Mutating a minibinder against a bacterial Ras family protein

The target is a bacterial Ras family protein: MKSAVVVIGSHFVGKSKTINVYLKPKLGLTQKAHVFTLNEKDGFILSQSFEEADRSVDEVIKKYGKYYYFVVAARPKNEEPSNLCEVLEKLSNAGFIVHTVIIDPNDNEIYYDKKADEIINYLKG

The starting binder has 64 residues: SLEGLSPEEQRAFIEAQFERYLREEEERRAAGLPPKNPHPEANIEFSRENPEEFLRDYLDDLNQ

The two are predicted to dock like this:
């Protein structure tokens, strides 16, 4: 069943670091890549949150919801604006099993490396 | 960040880096090397449509 991971964090707390610096290399990707293959299935990944990129959730799911894996980012519910609830609902309605990974500020780079491992584990099921 | 550049200069910089990316991918293809990423056409298309994300990804790459 299709798997999605929503990376949750306030602006500037390490969502992009987790995705671009730690996750993409584990998937065998450069930072410029957004489409990947894992276990012979294709996936889609964004490095900026919907809020930071001012990006339509409907349009992203319409264009990229065909992928088996979906990794995106959103701000937590207590921030304004936050697309988190909309993202969770619409990914579920699009047929994904949805997981969340919360990113907080951390001085230890191992933290972000472990969060990237967590994301990969959810994708693999 | 490209803090010392005007918006026009930043756009030109992004366009130049994207054109360099296309050349490098074509050079790999012409040399018979595998693409650096799977789905090279889909990845190029995403970056063409999303220049601001391309810039941020580029800056993250420089900071590694």
């Amino acid at each position: 069943m299709k798997s999605a991971v929503v990376v949750i964090g306030s602006h500037f707390v390490g969502k992009s670091k987790t995705i671009n610096v730690y996750l993409k290399p584990k998937l065998g990707l450069t930072q410029k890549a957004h489409v990947f293959t894992l276990n012979e299935k294709d996936g889609f990944i964004l490095s900026q949150s919907f809020e930071e990129a001012d990006r339509s959730v409907d349009e992203v799911i319409k264009k990229y919801g065909k992928y088996y894996y979906f990794v995106v980012a959103a701000r937590p519910k207590n921030e304004e604006p936050s697309n988190l609830c909309e993202v969770l609902e619409k990914l579920s309605n699009a047929g994904f099993i949805v997981h969340t990974v919360i990113i907080d500020p951390n001085d230890n780079e191992i933290y972000y490396d472990k969060k990237a491992d967590e994301i990969i584990n959810y994708l693999k099921g | 960040s490209l803090e010392g550049l005007s918006p026009e200069e930043q756009r030109a910089f992004i366009e130049a880096q994207f054109e360099r990316y296309l050349r490098e991918e074509e050079e790999r293809r012409a040399a018979g090397l595998p693409p650096k990423n799977p789905h090279p056409e889909a990845n190029i298309e995403f970056s063409r449509e999303n220049p601001e994300e391309f810039l941020r990804d580029y800056l993250d790459d420089l900071n590694q």

All structures and binding effects here are computed predictions, with no experimental measurements behind them.

Trial 1. What do F46N and D57L do together? Binder F46, in helix 2, packs against target H34, F44, L46 and Y64. Binder D57, in helix 3, hydrogen-bonds to target N20, H34 and S47, forms a salt bridge with K24 and touches Q31. Result: The variant is predicted to bind worse, with no reliable placement on the target. A polar group among aromatics and a hydrocarbon among polar partners could each be responsible.

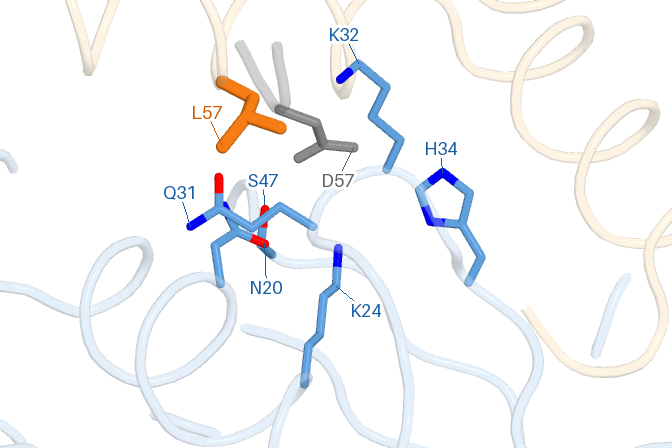
D57L near target N20, K24, H34 and S47, with the old side chain gray, the new one orange and target residues blue. Here and below, any dashes link polar atoms that lie close in one sampled model; the description keeps to bonds found in a majority of the models.

Trial 2. How does R56V fare? Binder R56, in helix 3, rests against target Q48. Result: The mutation is predicted to be tolerated, with little change, and is not kept. Valine still touches Q48, while binder E53 and D57 gain packing on target S47 and K32, respectively. The arginine's charge seems dispensable in this design.

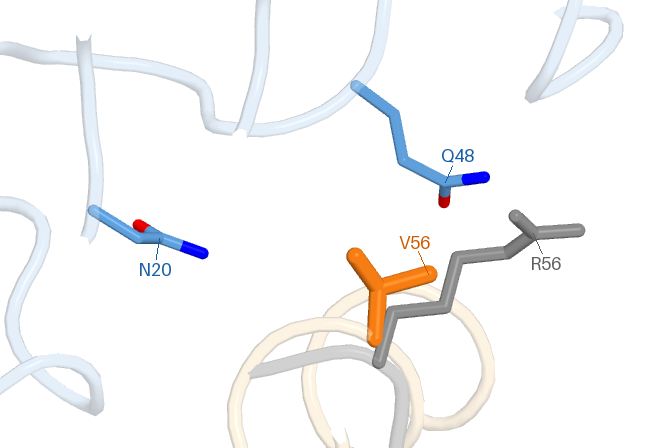
R56V beside target N20 and Q48.

Trial 3. What follows from P38Y? Binder P38, in the loop before helix 2, packs against target L29 and F36. Result: It is predicted to be severely damaging, and the complex cannot be modelled with confidence. Proline is compact and restricts the backbone, so tyrosine may crowd the site or loosen the loop.

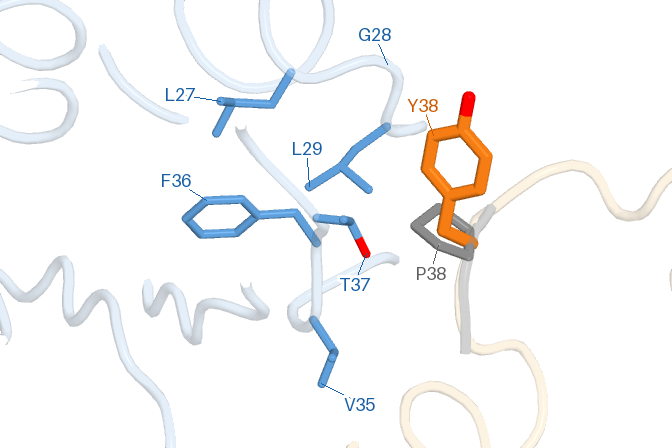
P38Y near target L29, V35 and F36.

Trial 4. What about E53F with D60Q, both in helix 3? Binder E53 touches target H34 and Q48, hydrogen-bonds to S47 and pairs with R55. Binder D60 hydrogen-bonds to target S16 and N20. Result: This is a poorer predicted binder. F53 packs against target L46, Q48, A53 and R55, and binder E52 takes up a salt bridge with R55. Q60 bonds only to target N20, which loses its bond to binder D57. The added packing may not repay the lost hydrogen bonds, though neither mutation is isolated.

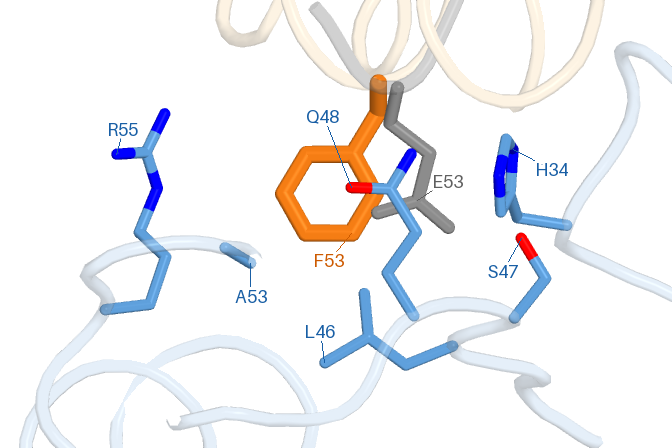
E53F among target L46, Q48, A53 and R55.

Trial 5. How do P38E and F46I affect binding? The binder's proline lies against target L29 and F36, and its phenylalanine against H34, F44, L46 and Y64. Result: The pair is predicted to diminish binding, and the pose becomes uncertain. Glutamate brings charge to a nonpolar spot, while isoleucine lacks a flat ring; either could matter.

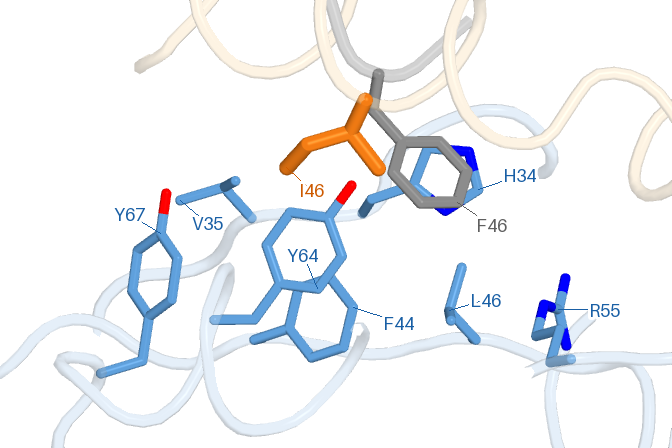
F46I near target H34, F44, L46 and Y64.

Trial 6. What happens when P38Y is joined by D61G? Binder P38 contacts target L29 and F36, while D61, in helix 3, touches target Q31 and forms a salt bridge with K32. Result: The variant is predicted to bind far worse and has no dependable pose. Glycine removes a charge and tends to weaken helices, but P38Y alone already has a large effect, so the role of D61G is unclear.

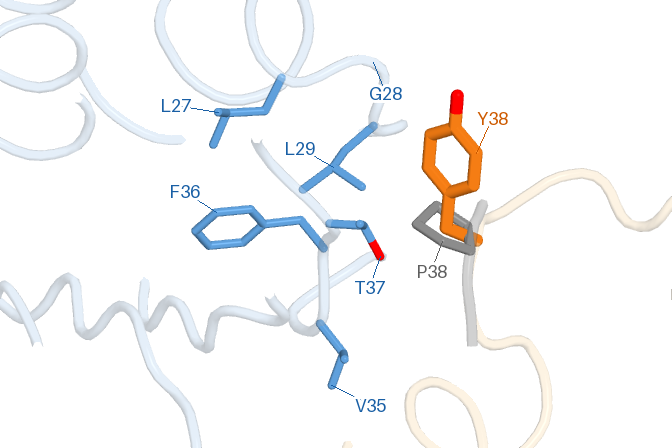
P38Y alongside target L29, F36 and T37.

Trial 7. How does N43M fare? Binder N43, in helix 2, packs against target A33 and V35 and hydrogen-bonds to the backbone of H34 and V35. Result: Predicted binding falls sharply, and no convincing complex emerges. Asparagine's amide can both donate and accept hydrogen bonds along a strand edge; methionine probably leaves those backbone groups without partners.

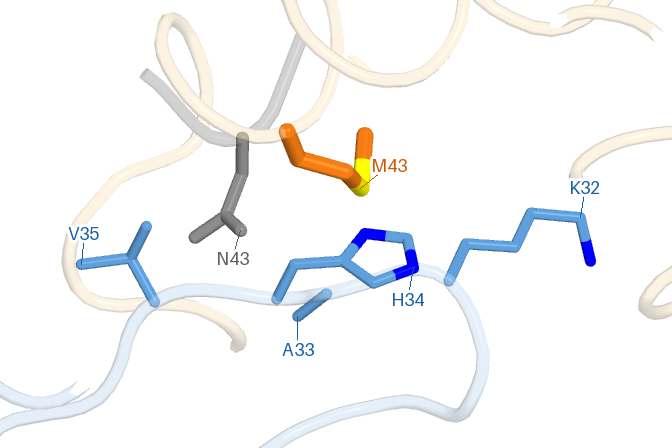
N43M beside target A33, H34 and V35.

Trial 8. What does D60N do? Binder D60 hydrogen-bonds to target S16 and N20 and also packs against N20. Result: It is predicted to boost binding greatly and is carried forward. N60 bonds to target Q31 instead. Binder N37 gains packing on target L29, and binder D57 and Y58 on K32, while binder E53 loses its contact with target H34 and its bonds to S47. A neutral amide of the same size, able to donate hydrogen bonds, may let this acidic helix settle more favorably.

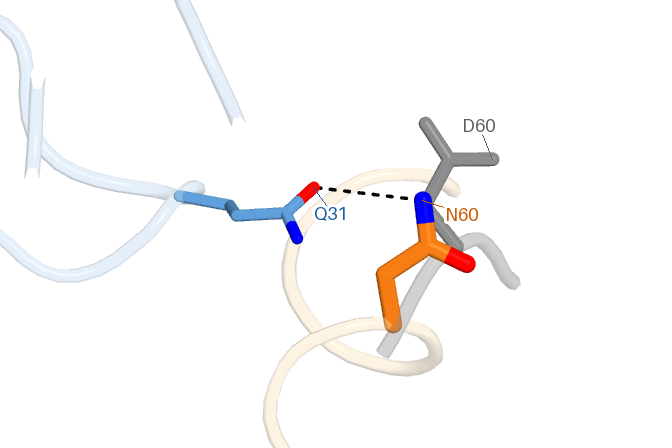
D60N beside target Q31, with the old binder laid onto the new pose.

Trial 9. What do N37D and E53D do to the best design so far? Binder N37, in the loop, packs against target L29, T30 and A33 and hydrogen-bonds to T30. Binder E53 pairs with target R55. Result: The combination is predicted to bind worse. D37 keeps the T30 bonds but leaves L29, and D53 still reaches R55. In helix 3, F54 gains target K32 and D57 trades it for S47, while D61 loses its hold on T30 and the Q31 backbone. These mixed shifts do not clearly explain the decline.

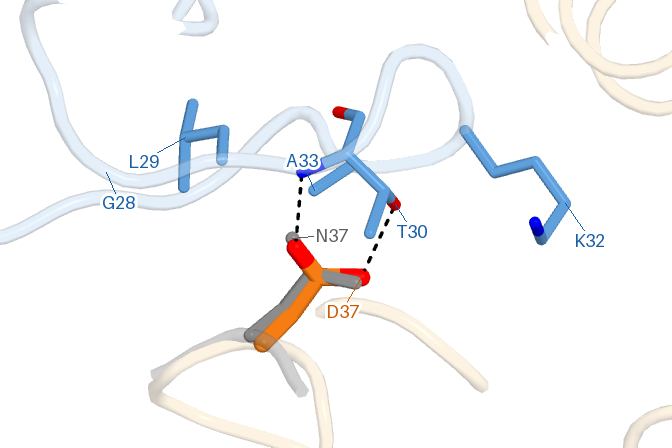
N37D near target L29, T30, K32 and A33.

Trial 10. How does H39W fare? Binder H39, in the loop, packs against target V35, F36 and D42 and hydrogen-bonds to T37 and D42. Result: The mutation is predicted to be very damaging, leaving the binding position unresolved. Tryptophan is probably too bulky, and its single ring nitrogen cannot reproduce the bonding of histidine's two.

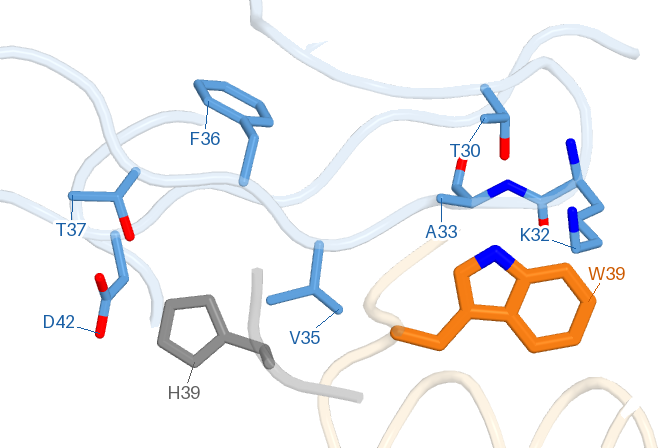
H39W near target V35, F36, T37 and D42, with the variant laid onto the earlier pose.

Trial 11. What follows from F46E with E49Q? Binder F46 sits against target H34, F44, L46 and Y64, and E49, also in helix 2, forms a salt bridge with target K63. Result: This is a much poorer predicted binder, without a trustworthy pose. A charge enters a largely nonpolar patch while a salt bridge loses its acid, and the two costs cannot be separated.

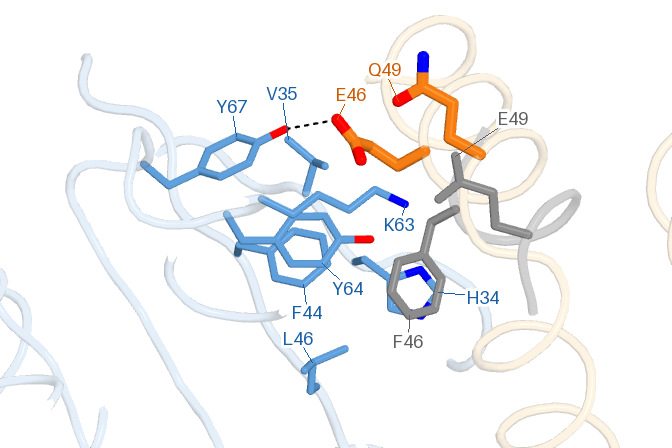
F46E and E49Q near target F44, L46, K63 and Y64.

Trial 12. What does N50D do? Binder N50, between helices 2 and 3, hydrogen-bonds to target R55. Result: It is predicted to diminish binding greatly, and the model no longer docks convincingly. An acid might seem suited to arginine, so that contact does not explain the loss. Repulsion from nearby acids, such as binder E49 and E53, is one possibility.

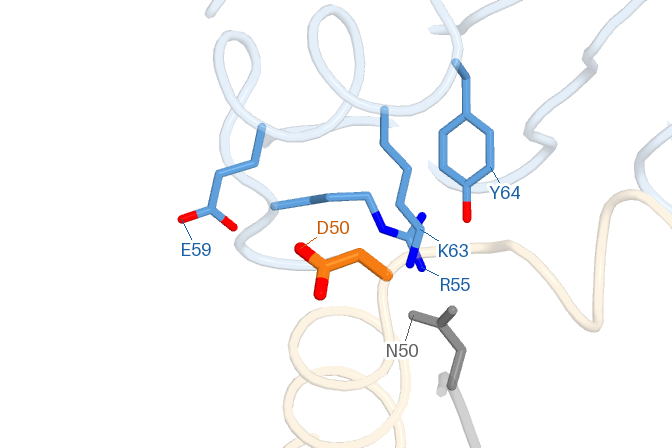
N50D near target R55, E59 and K63, with the variant laid onto the earlier pose.

Trial 13. How do P38I and H39L fare together? Binder P38 lies against target L29 and F36, while H39 packs along V35 and F36 and bonds to T37 and D42. Result: The variant is predicted to bind much worse, with no credible placement. Both replacements are hydrophobic, but isoleucine lacks proline's backbone constraint and leucine's side chain cannot hydrogen-bond. Either loss might unseat the loop.

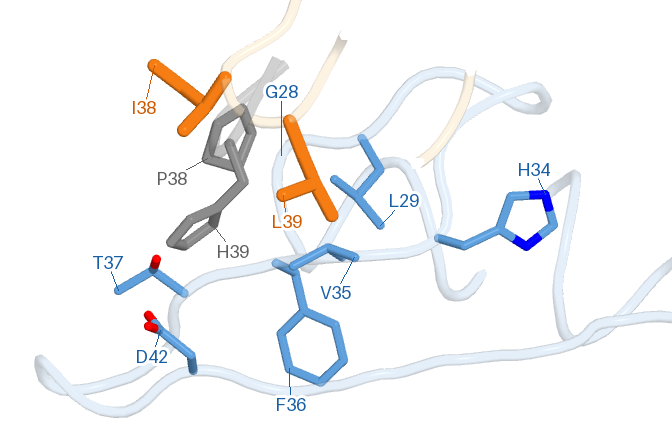
P38I and H39L near target L29, F36, T37 and D42, with the variant laid onto the earlier pose.

Trial 14. What about E53L with D57E? In the best design so far, binder E53 pairs with target R55, while D57 bonds to target N20 and touches Q31 and K32. Result: The pair is predicted to be advantageous and is kept. L53 packs against target Q48. E57 retains Q31 and K32 and exchanges the N20 bond for a salt bridge with K24 and a bond to H34. Binder R56 now pairs with target E52, while binder N37 leaves target L29. Glutamate's longer reach may help, though the credit cannot be divided.

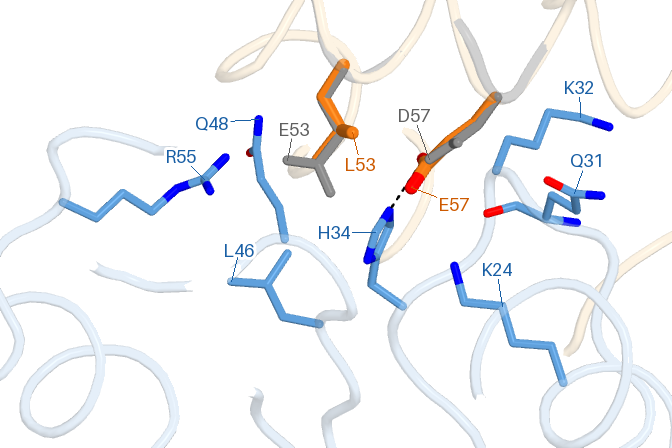
E53L and D57E near target K24, H34, Q48 and R55.

Trial 15. What do the loop mutations K36E and N37D do together? Binder K36 only grazes target G28, while N37 bonds to target T30 and packs against T30 and A33. Result: The variant is predicted to bind better and becomes the best design so far. E36 touches T30, D37 keeps the asparagine's contacts, and both form salt bridges with target K32. Binder E57 also gains a bond to target N20. Charge complementarity is a plausible reason. N37D brings no such bridge in trial 9, so its value may depend on the accompanying residues.

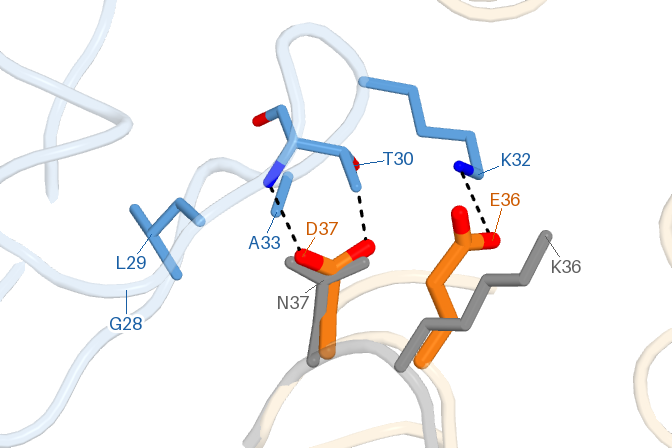
K36E and N37D near target G28, T30, K32 and A33.

Trial 16. How does Y21R fare? Binder Y21, in helix 1, packs against target K32. Result: Arginine is predicted to be highly damaging, and no well-defined complex forms. An aromatic ring can cradle a lysine's hydrocarbon chain, whereas another positive charge probably repels it.

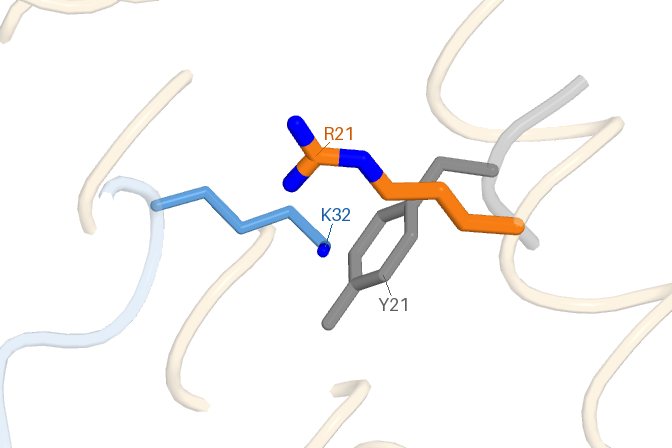
Y21R beside target K32, with the variant laid onto the earlier pose.

Trial 17. What does F46D do alone? Binder F46 still packs against target H34, F44, L46 and Y64. Result: It is predicted to bind far worse, and its pose is unreliable. Aspartate is short and costly to strip of water, so it probably cannot fill this patch. Here the loss traces to position 46 itself.

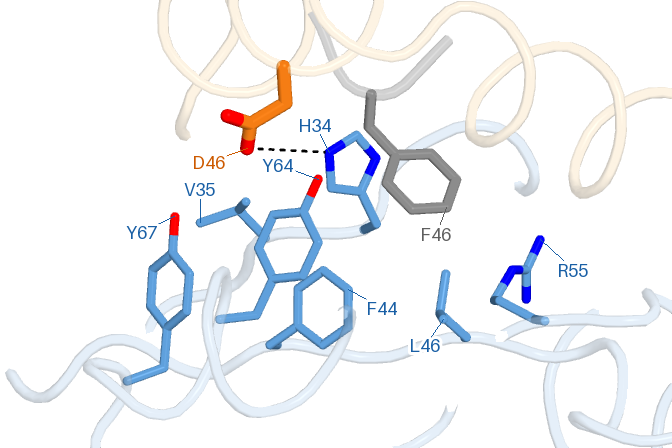
F46D among target H34, F44, L46 and Y64.

Trial 18. What follows from F46Y with E49A? Binder F46 contacts that same patch, and E49 pairs with target K63. Result: The pair is predicted to diminish binding severely, with no secure placement. Tyrosine keeps the ring, but its hydroxyl may fit poorly, and alanine cannot form the salt bridge. Either could account for the drop.

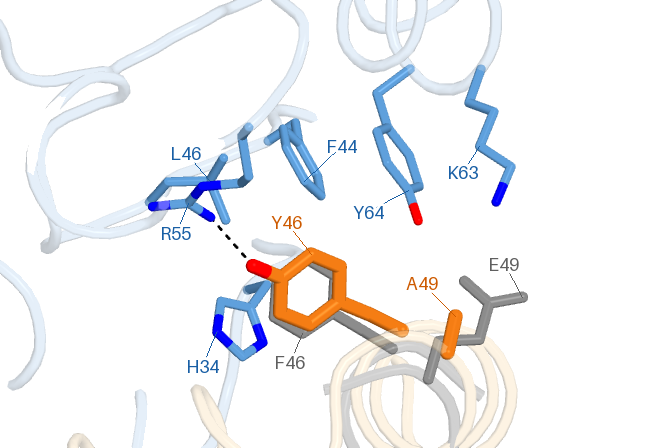
F46Y and E49A near target F44, L46, K63 and Y64.

The overall best design comes from trial 15. It carries K36E, N37D, E53L, D57E and D60N, has a confidently modelled interface and is predicted to bind far better than the start: SLEGLSPEEQRAFIEAQFERYLREEEERRAAGLPPEDPHPEANIEFSRENPELFLREYLNDLNQ

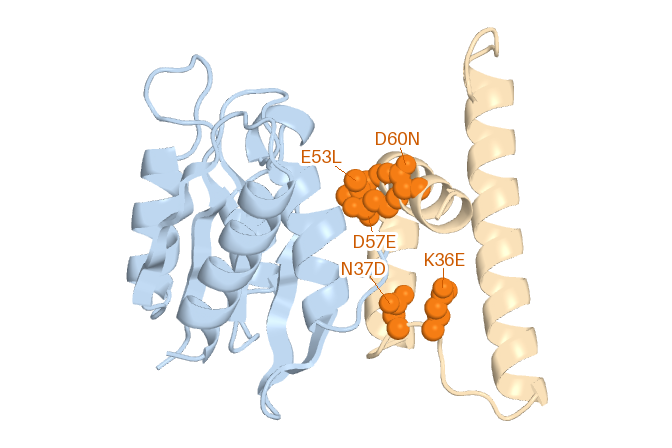
The final complex, with the target pale blue, the binder pale orange and side chains that differ from the start as orange spheres.

What does this target want from a binder? Along its strand from V35 to T37 and the adjoining loop, the predictions favor a compact proline at binder 38, a histidine at 39 that bonds to target T37 and D42, and an asparagine at 43 that bonds to the backbone. They favor phenylalanine at 46 against target H34, F44, L46 and Y64, and neutral asparagine at 50 by target R55. Binder E49 pairs with target K63, though it is never mutated alone.

Around target K32, the predictions favor binder Y21 and acids at 36 and 37, alongside the retained D61. In helix 3, neutral N60 facing target Q31 is the clearest single gain. E57, reaching target K24 and H34, is favored together with L53 against target Q48, while position 56 accepts valine in the starting design.

The predictions argue against bulky aromatics at binder 38 or 39, methionine at 43, aspartate at 46 or 50, and a positive charge at 21.